Editing a minibinder against a bacterial DNA cytosine methyltransferase

The target was a bacterial DNA cytosine methyltransferase, or possibly one domain of it: MQDANYKMMKTNKQLIGIDLFAGAGGLSLGAEMAGISMRYAVEADAYAAASYKRNFKNATVFCEDIRKLSADKLNTQPVFIIMGGPPCQGFSLSNTKTRDMSNPNNRMFEEFLRFVDKIAPTWFVFENVYG

The starting binder: LLKYPILIMLLLKYLLEQDDDDEIKTATVKLSSDDEEDPTLENVKKKIKEILESEELEEDFDEILKKLVKVAKRLAKRKGGGKKVKIIQIRFTV

This is the structural model for those sequences.
């Protein structure tokens, strides 16, 4: 009857999430508080990855360089949302143009796009910090 | 301290409640340390609505958003056309 609209809080339907630059897990924590089930996370820093794994026990954490990770390893079921906030170091709008592909932050944005393009989530959220 | 995860929760809850018919939906939420009041659902809804109603100001100059939209258009086409793809860009100013 009207169960579909109410079920978002208590639903058995799983909204699968992926966090591509997981860090301390702030995006993932907010997502889980909103009812999203975090299935995969990618984080190259060993301390951050260990912290994420302790806090998100149902997620598989890839502690490795995202550039070396095949998106197919994360494409194991329908994905509702992909989230990512690559590190803020040196990030700028001018560096997202084609001119400076050697900039690591431009490359991290292109890696985000690679995963989104391959996995085809219903939603994707890109976080960037200007400073 | 706990404001960031709460803000993300509120933003996502708001967006998940939206039932629109746009094939591609974009939202750029600009958050600043200067505007770090309590991140209630009401305040987040107000900020998102303000951004959506004023889209004329920065639409042409956000190269990141342009690339995100280009990918969303490609995904919508692959999903058989008419499928909806939602994009959120969260921009923080520190």
């Amino acid at each position: 009857m009207q169960d579909a609209n109410y079920k978002m809080m208590k639903t058995n339907k799983q909204l699968i999430g992926i966090d591509l630059f997981a860090g301390a897990g702030g995006l993932s924590l907010g997502a889980e508080m909103a009812g999203i089930s975090m299935r995969y996370a990618v984080e190259a820093d060993a301390y951050a990855a260990a912290s994420y794994k302790r806090n998100f026990k149902n997620a598989t954490v890839f502690c490795e360089d995202i550039r070396k990770l095949s998106a197919d390893k994360l494409n194991t079921q329908p994905v509702f949302i992909i989230m990512g906030g690559p590190p803020c170091q040196g990030f700028s709008l001018s560096n997202t143009k084609t001119r400076d592909m050697s900039n690591p932050n431009n490359r991290m944005f292109e890696e985000f796009l690679r995963f989104v393009d391959k996995i085809a989530p219903t939603w994707f959220v890109f976080e960037n910090v200007y400073g | 301290l706990l404001k960031y995860p709460i803000l993300i929760m509120l933003l996502l809850k708001y967006l998940l409640e939206q039932d629109d018919d746009d094939e591609i939906k974009t939202a750029t939420v600009k958050l600043s340390s200067d505007d770090e009041e309590d991140p209630t659902l009401e305040n987040v809804k107000k900020k998102i609505k303000e951004i959506l109603e004023s889209e004329e100001l920065e639409e042409d100059f956000d190269e990141i958003l342009k690339k995100l939209v280009k990918v969303a258009k490609r995904l919508a086409k692959r999903k058989g056309g008419g499928k909806k793809v939602k994009i959120i860009q969260i921009r923080f100013t520190v």

All structures and outcomes here were computed, with each edit's effect inferred from a predicted complex rather than measured.

Round 1 tried I64K+L75I+I88W, and the predicted consequence was roughly preserved binding. The binder's I64 had lain against target F91, L93, T96, F109 and F126; lysine kept only F109 but hydrogen-bonded to N105. I75 traded target D117 for V116, while W88 kept target W123 but lost V125 and a backbone bond to F126. New helix contacts with target L113 may have helped offset the losses. The starting sequence remained the working design.

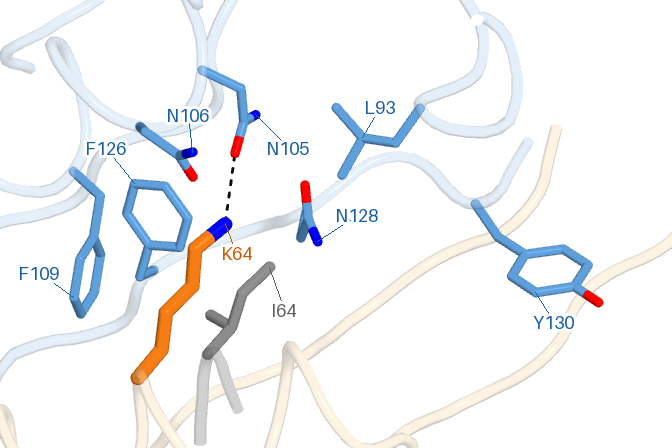
I64K near target N105, F109 and F126, with the old side chain gray, the new one orange and target residues blue. Each close-up shows one of several predicted models, with close polar atoms joined by dashes; some don't hold up in repeat predictions, and the text doesn't count them.

In round 2, K67R+F92Y was modelled as favorable for binding. Arginine kept the lysine's contact with target F109 and salt bridge to E110, and also reached L113. Y92 retained the backbone bonds to target N128 and Y130 but stopped touching E127. Arginine's longer reach may have helped, though neither edit was tested alone. Both entered the working design.

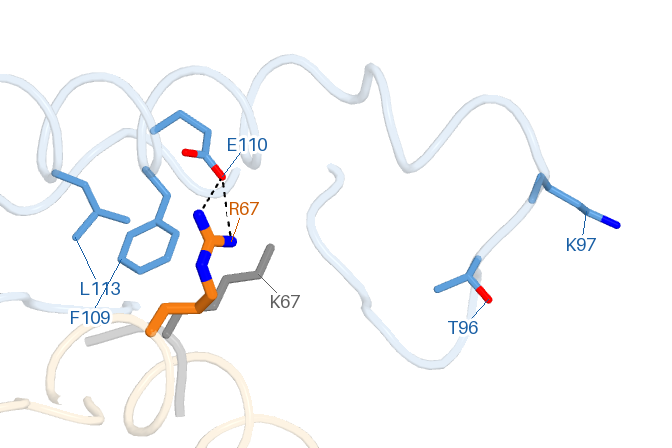
K67R beside target F109, E110 and L113.

Round 3's K13P+R74P+L75F+R91K, taken as a whole, was expected to bind far less tightly than the working design. No reliable complex emerged. The binder's K13 had touched target A34, R74 and L75 had met D117, and R91 had only grazed N128. Proline lacks the backbone hydrogen that helices rely on, so placing it in two interface helices was a plausible cause. The set was dropped.

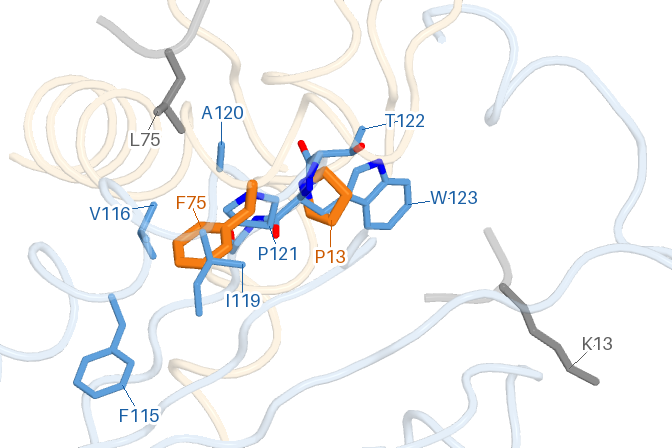
L75F and K13P laid onto the earlier design's pose, with target V116, A120 and F124.

A72V in round 4 deserved a look because it severely impaired predicted binding. The binder's A72 had sat in a helix against target F124, and with valine the binder could not be placed confidently. This lone edit suggested there was room for little more than a methyl group. Alanine stayed.

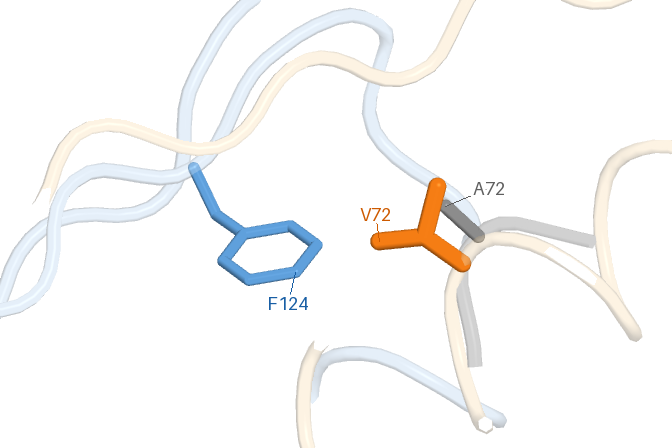
A72V facing target F124.

Round 5 made Y4S, and the computed consequence was weaker binding. In the binder's first helix, Y4 had rested on target G26 and L27 and hydrogen-bonded to E127. Serine, presumably too short to span that gap, made no lasting contact. A new salt bridge from binder K3 to target E127 did not make up the difference, and tyrosine stayed.

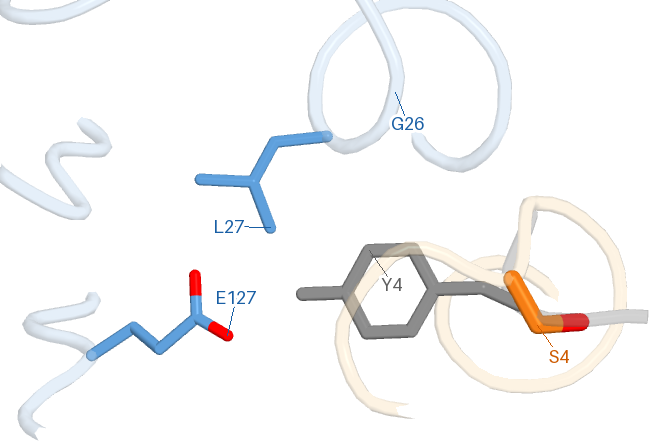
Y4S with target G26, L27 and E127.

In round 6, L12I+F61Y+R78H+I90R was predicted to be strongly unfavorable and was discarded. Binder L12 had touched target A31, A34 and W123, R78 had bonded to the backbone of target D117, and F61 had no stable partner. I90, on the binder strand that paired with the target, had lain against target V125 and E127. Burying a charge there could have been costly, but without a trustworthy complex the blame remained open.

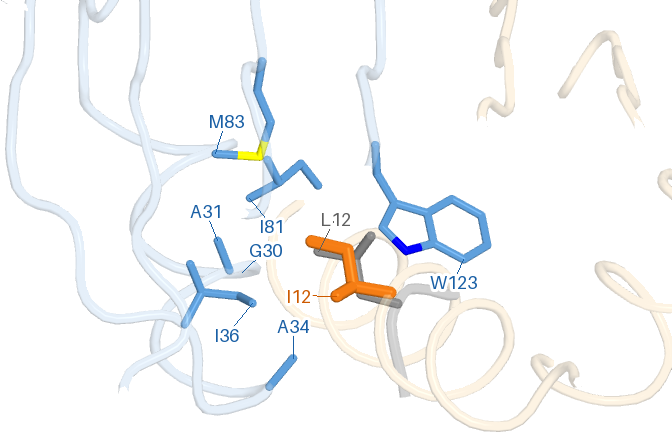
L12I among target A31, A34 and W123.

Round 7's K86V+Y92N variant was expected to bind much less tightly than the working design, and was set aside. Both positions lay on the pairing strand, K86 against target W123 and Y92 against target V129. No convincing bound arrangement remained. Either replacement could in principle make the same backbone bonds, so lost side-chain packing or asparagine's poor fit to strands may have mattered.

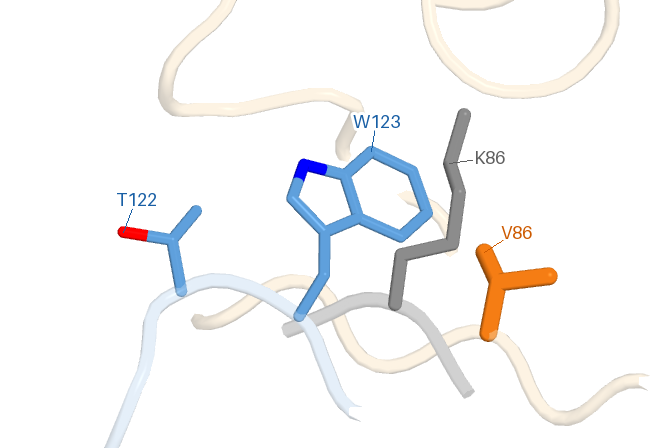
K86V beside target T122 and W123.

D60E in round 8 merited attention because it improved predicted binding. The aspartate, in the binder's fourth helix, had made no steady contact, whereas glutamate reached target Y130. The extra methylene probably supplied reach without altering the charge. E60 joined the working design.

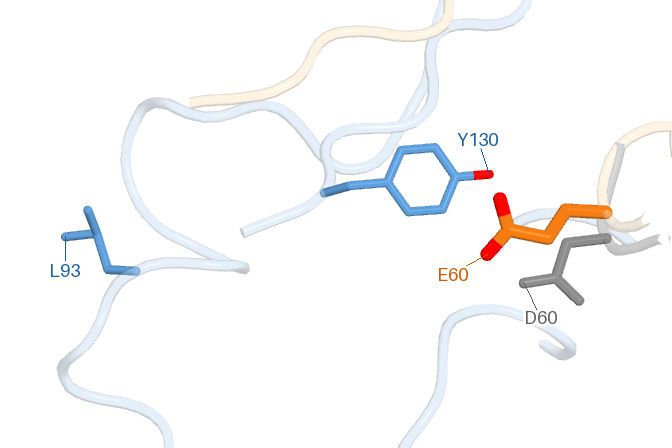
D60E near target L93 and Y130.

Round 9 tried P5A+R91F, with greatly weakened binding as the modelled consequence. A5 still touched target L29, and F91 still touched target Y130. Elsewhere, binder L68 lost target F112 and binder L12 gained target A34. These small shifts did not explain so large a drop. The pair was rejected.

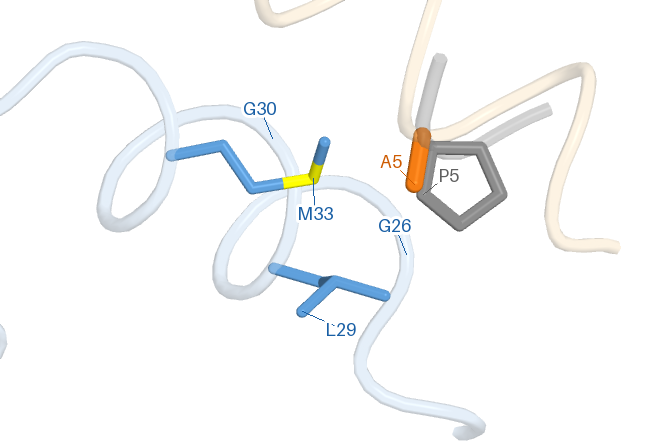
P5A beside target G26, L29 and G30.

In round 10, L12M+R74Y+L75S+I88Y was computed to be highly unfavorable, gave no dependable complex and was dropped. R74Y removed a charge that had paired with target D117, and L75S put a small polar group where leucine had covered target A120 and F124. The other edits reshaped side chains lying against target W123. Any of these could have contributed.

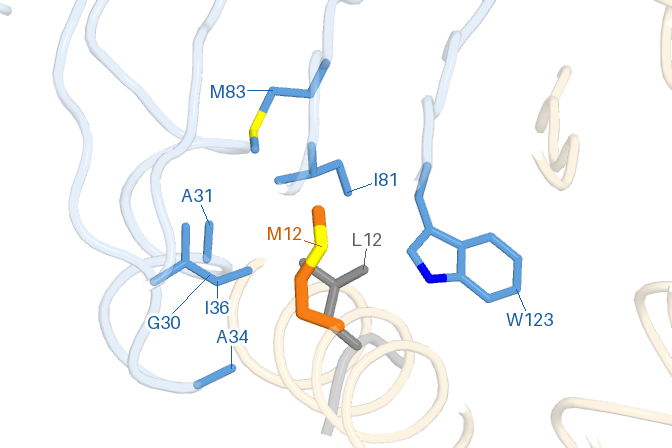
L12M among target A31, I36 and W123.

Round 11's E17S+D22E+R91F+T93Y, taken together, was expected to bind more tightly than the working design, and all four were carried forward. Binder positions 17 and 22 had no steady target contact before or after. F91 kept the contact with target Y130, and Y93 settled against that ring where threonine had only brushed it. Aromatic packing was a reasonable explanation, but R91F had also been in round 9's losing pair and could not be called helpful by itself.

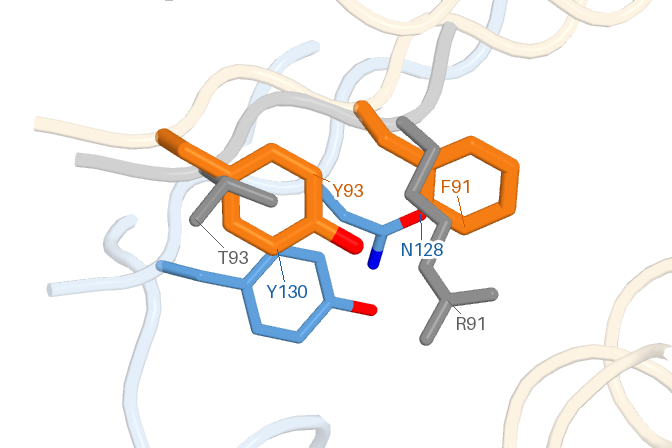
R91F and T93Y with target N128 and Y130.

R74L+I88V+I90M in round 12 was instructive because it impaired modelled binding. Leucine gave up the salt bridge to target D117. V88 kept the isoleucine's contacts, while M90 held its backbone bonds but lost target V125. Either loss might have accounted for the decline, and the working design was unchanged.

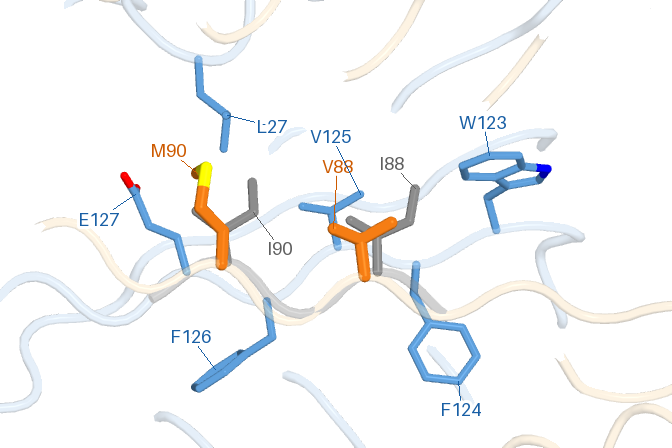
I88V and I90M along target W123, V125 and E127.

Round 13 made M9I+R78D, and the predicted consequence was much weaker binding, with no credible placement on the target. Binder M9 had lain across target G30, M33 and A34, and R78 had held target D117 by a salt bridge and a hydrogen bond to its backbone. Aspartate would likely repel that residue, and branched isoleucine may have fitted less well than flexible methionine. Neither was kept.

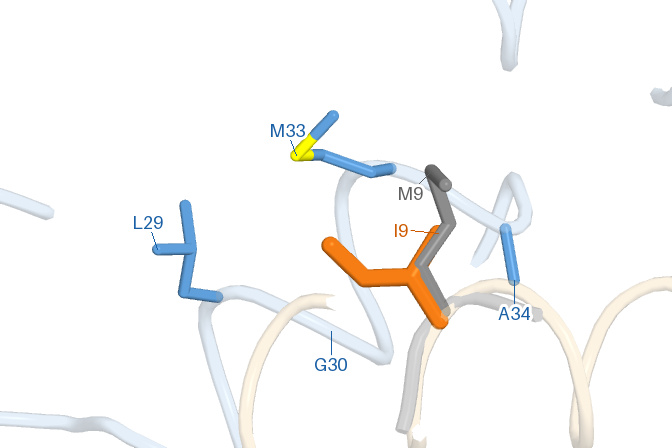
M9I against target G30, M33 and A34.

In round 14, I6F+E59I+A72L+K86R was modelled as very unfavorable and was discarded, its bound structure uncertain. Binder I6 had only skimmed target M33, E59 had no regular partner, and K86 had lain on target W123. Crowding of target F124 by L72 was the likeliest suspect, given the result with valine.

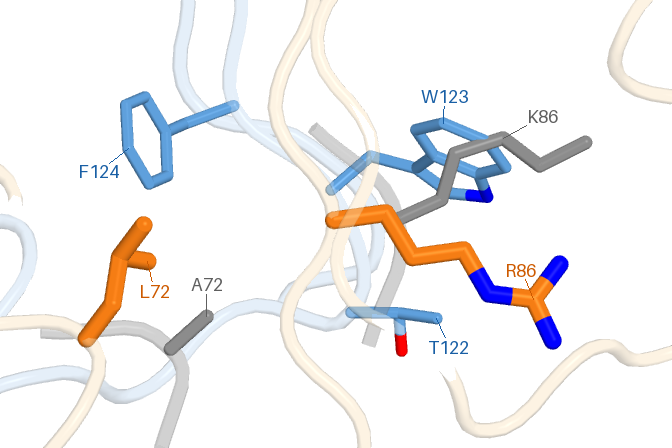
K86R and A72L with target T122, W123 and F124.

Round 15's P5A+L16M+K86R variant was expected to bind more tightly than the working design, and replaced it. M16 kept target F80 and W123 and exchanged target L15 for I36, while A5 and R86 retained their predecessors' contacts. Binder L1 and Y92 also gained target G26 and E127, respectively. Methionine may have suited that hydrophobic patch, but no edit was isolated. P5A and K86R had both appeared in losing sets, so those failures had been poor guides to the individual edits.

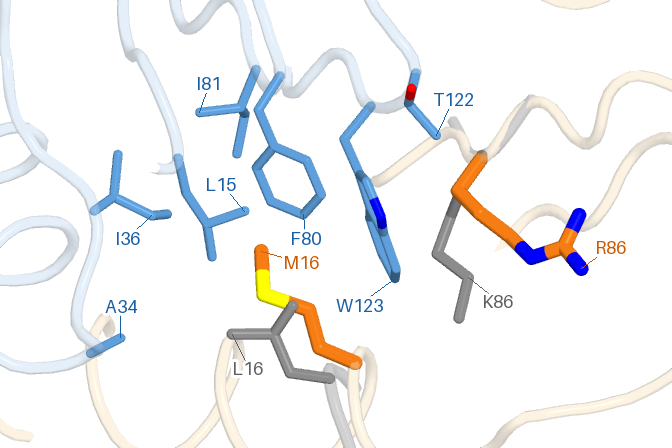
L16M and K86R near target I36, F80 and W123.

L1V+E63R+A72F+Y92M in round 16 was worth examining because it sharply impaired predicted binding, leaving no reliable complex. Binder L1 had touched target G26, Y92 had covered target E127 and V129, and E63 had no steady partner. A larger residue at 72 again suggested crowding of target F124, although losing the ring at 92 could also have hurt. The set was rejected.

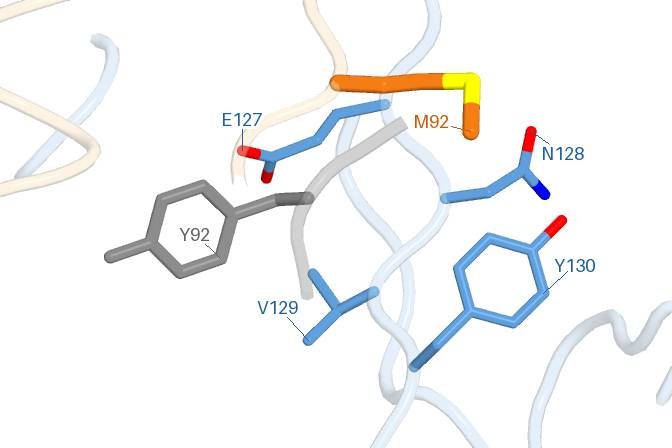
Y92M laid onto the earlier design's pose, with target E127, V129 and Y130.

The best design came from round 15 and was predicted to bind far better than the start. It carried P5A+L16M+E17S+D22E+D60E+K67R+K86R+R91F+F92Y+T93Y.

Its sequence: LLKYAILIMLLLKYLMSQDDDEEIKTATVKLSSDDEEDPTLENVKKKIKEILESEELEEEFDEILKRLVKVAKRLAKRKGGGKKVRIIQIFYYV

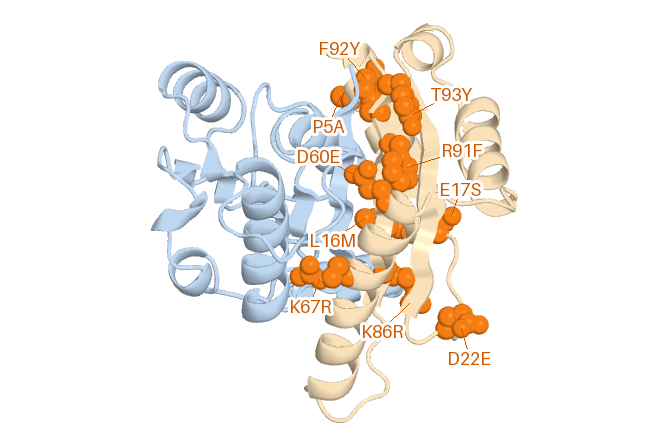
The final complex, with the target pale blue, the binder pale orange and side chains that differ from the start as orange spheres.

Overall, the predictions favored a binder strand, residues 85 to 93, whose backbone paired with target T122 to Y130. The best version had isoleucines at 88 and 90 over target V125, although tryptophan at 88 was tolerated in one combination, and aromatics at 91 to 93 around target V129 and Y130. On the binder's first helix, they favored tyrosine at 4 reaching target E127, with hydrophobic I8, M9, L12 and M16 along the contact face.

On the fourth helix, the favored design had L68 among the target's phenylalanines, a small alanine at 72 against target F124, and arginines at 67, 74 and 78 facing acidic target E110 and D117. Glutamate beat aspartate at 60, although its partner had shifted to target T96 by the end. The predictions argued most directly against enlarging A72 or shortening Y4. With less certainty, since those edits came in groups, they also disfavored prolines within the helices, removing the positive charges facing target D117, and replacing I90 or the aromatic ring at 92.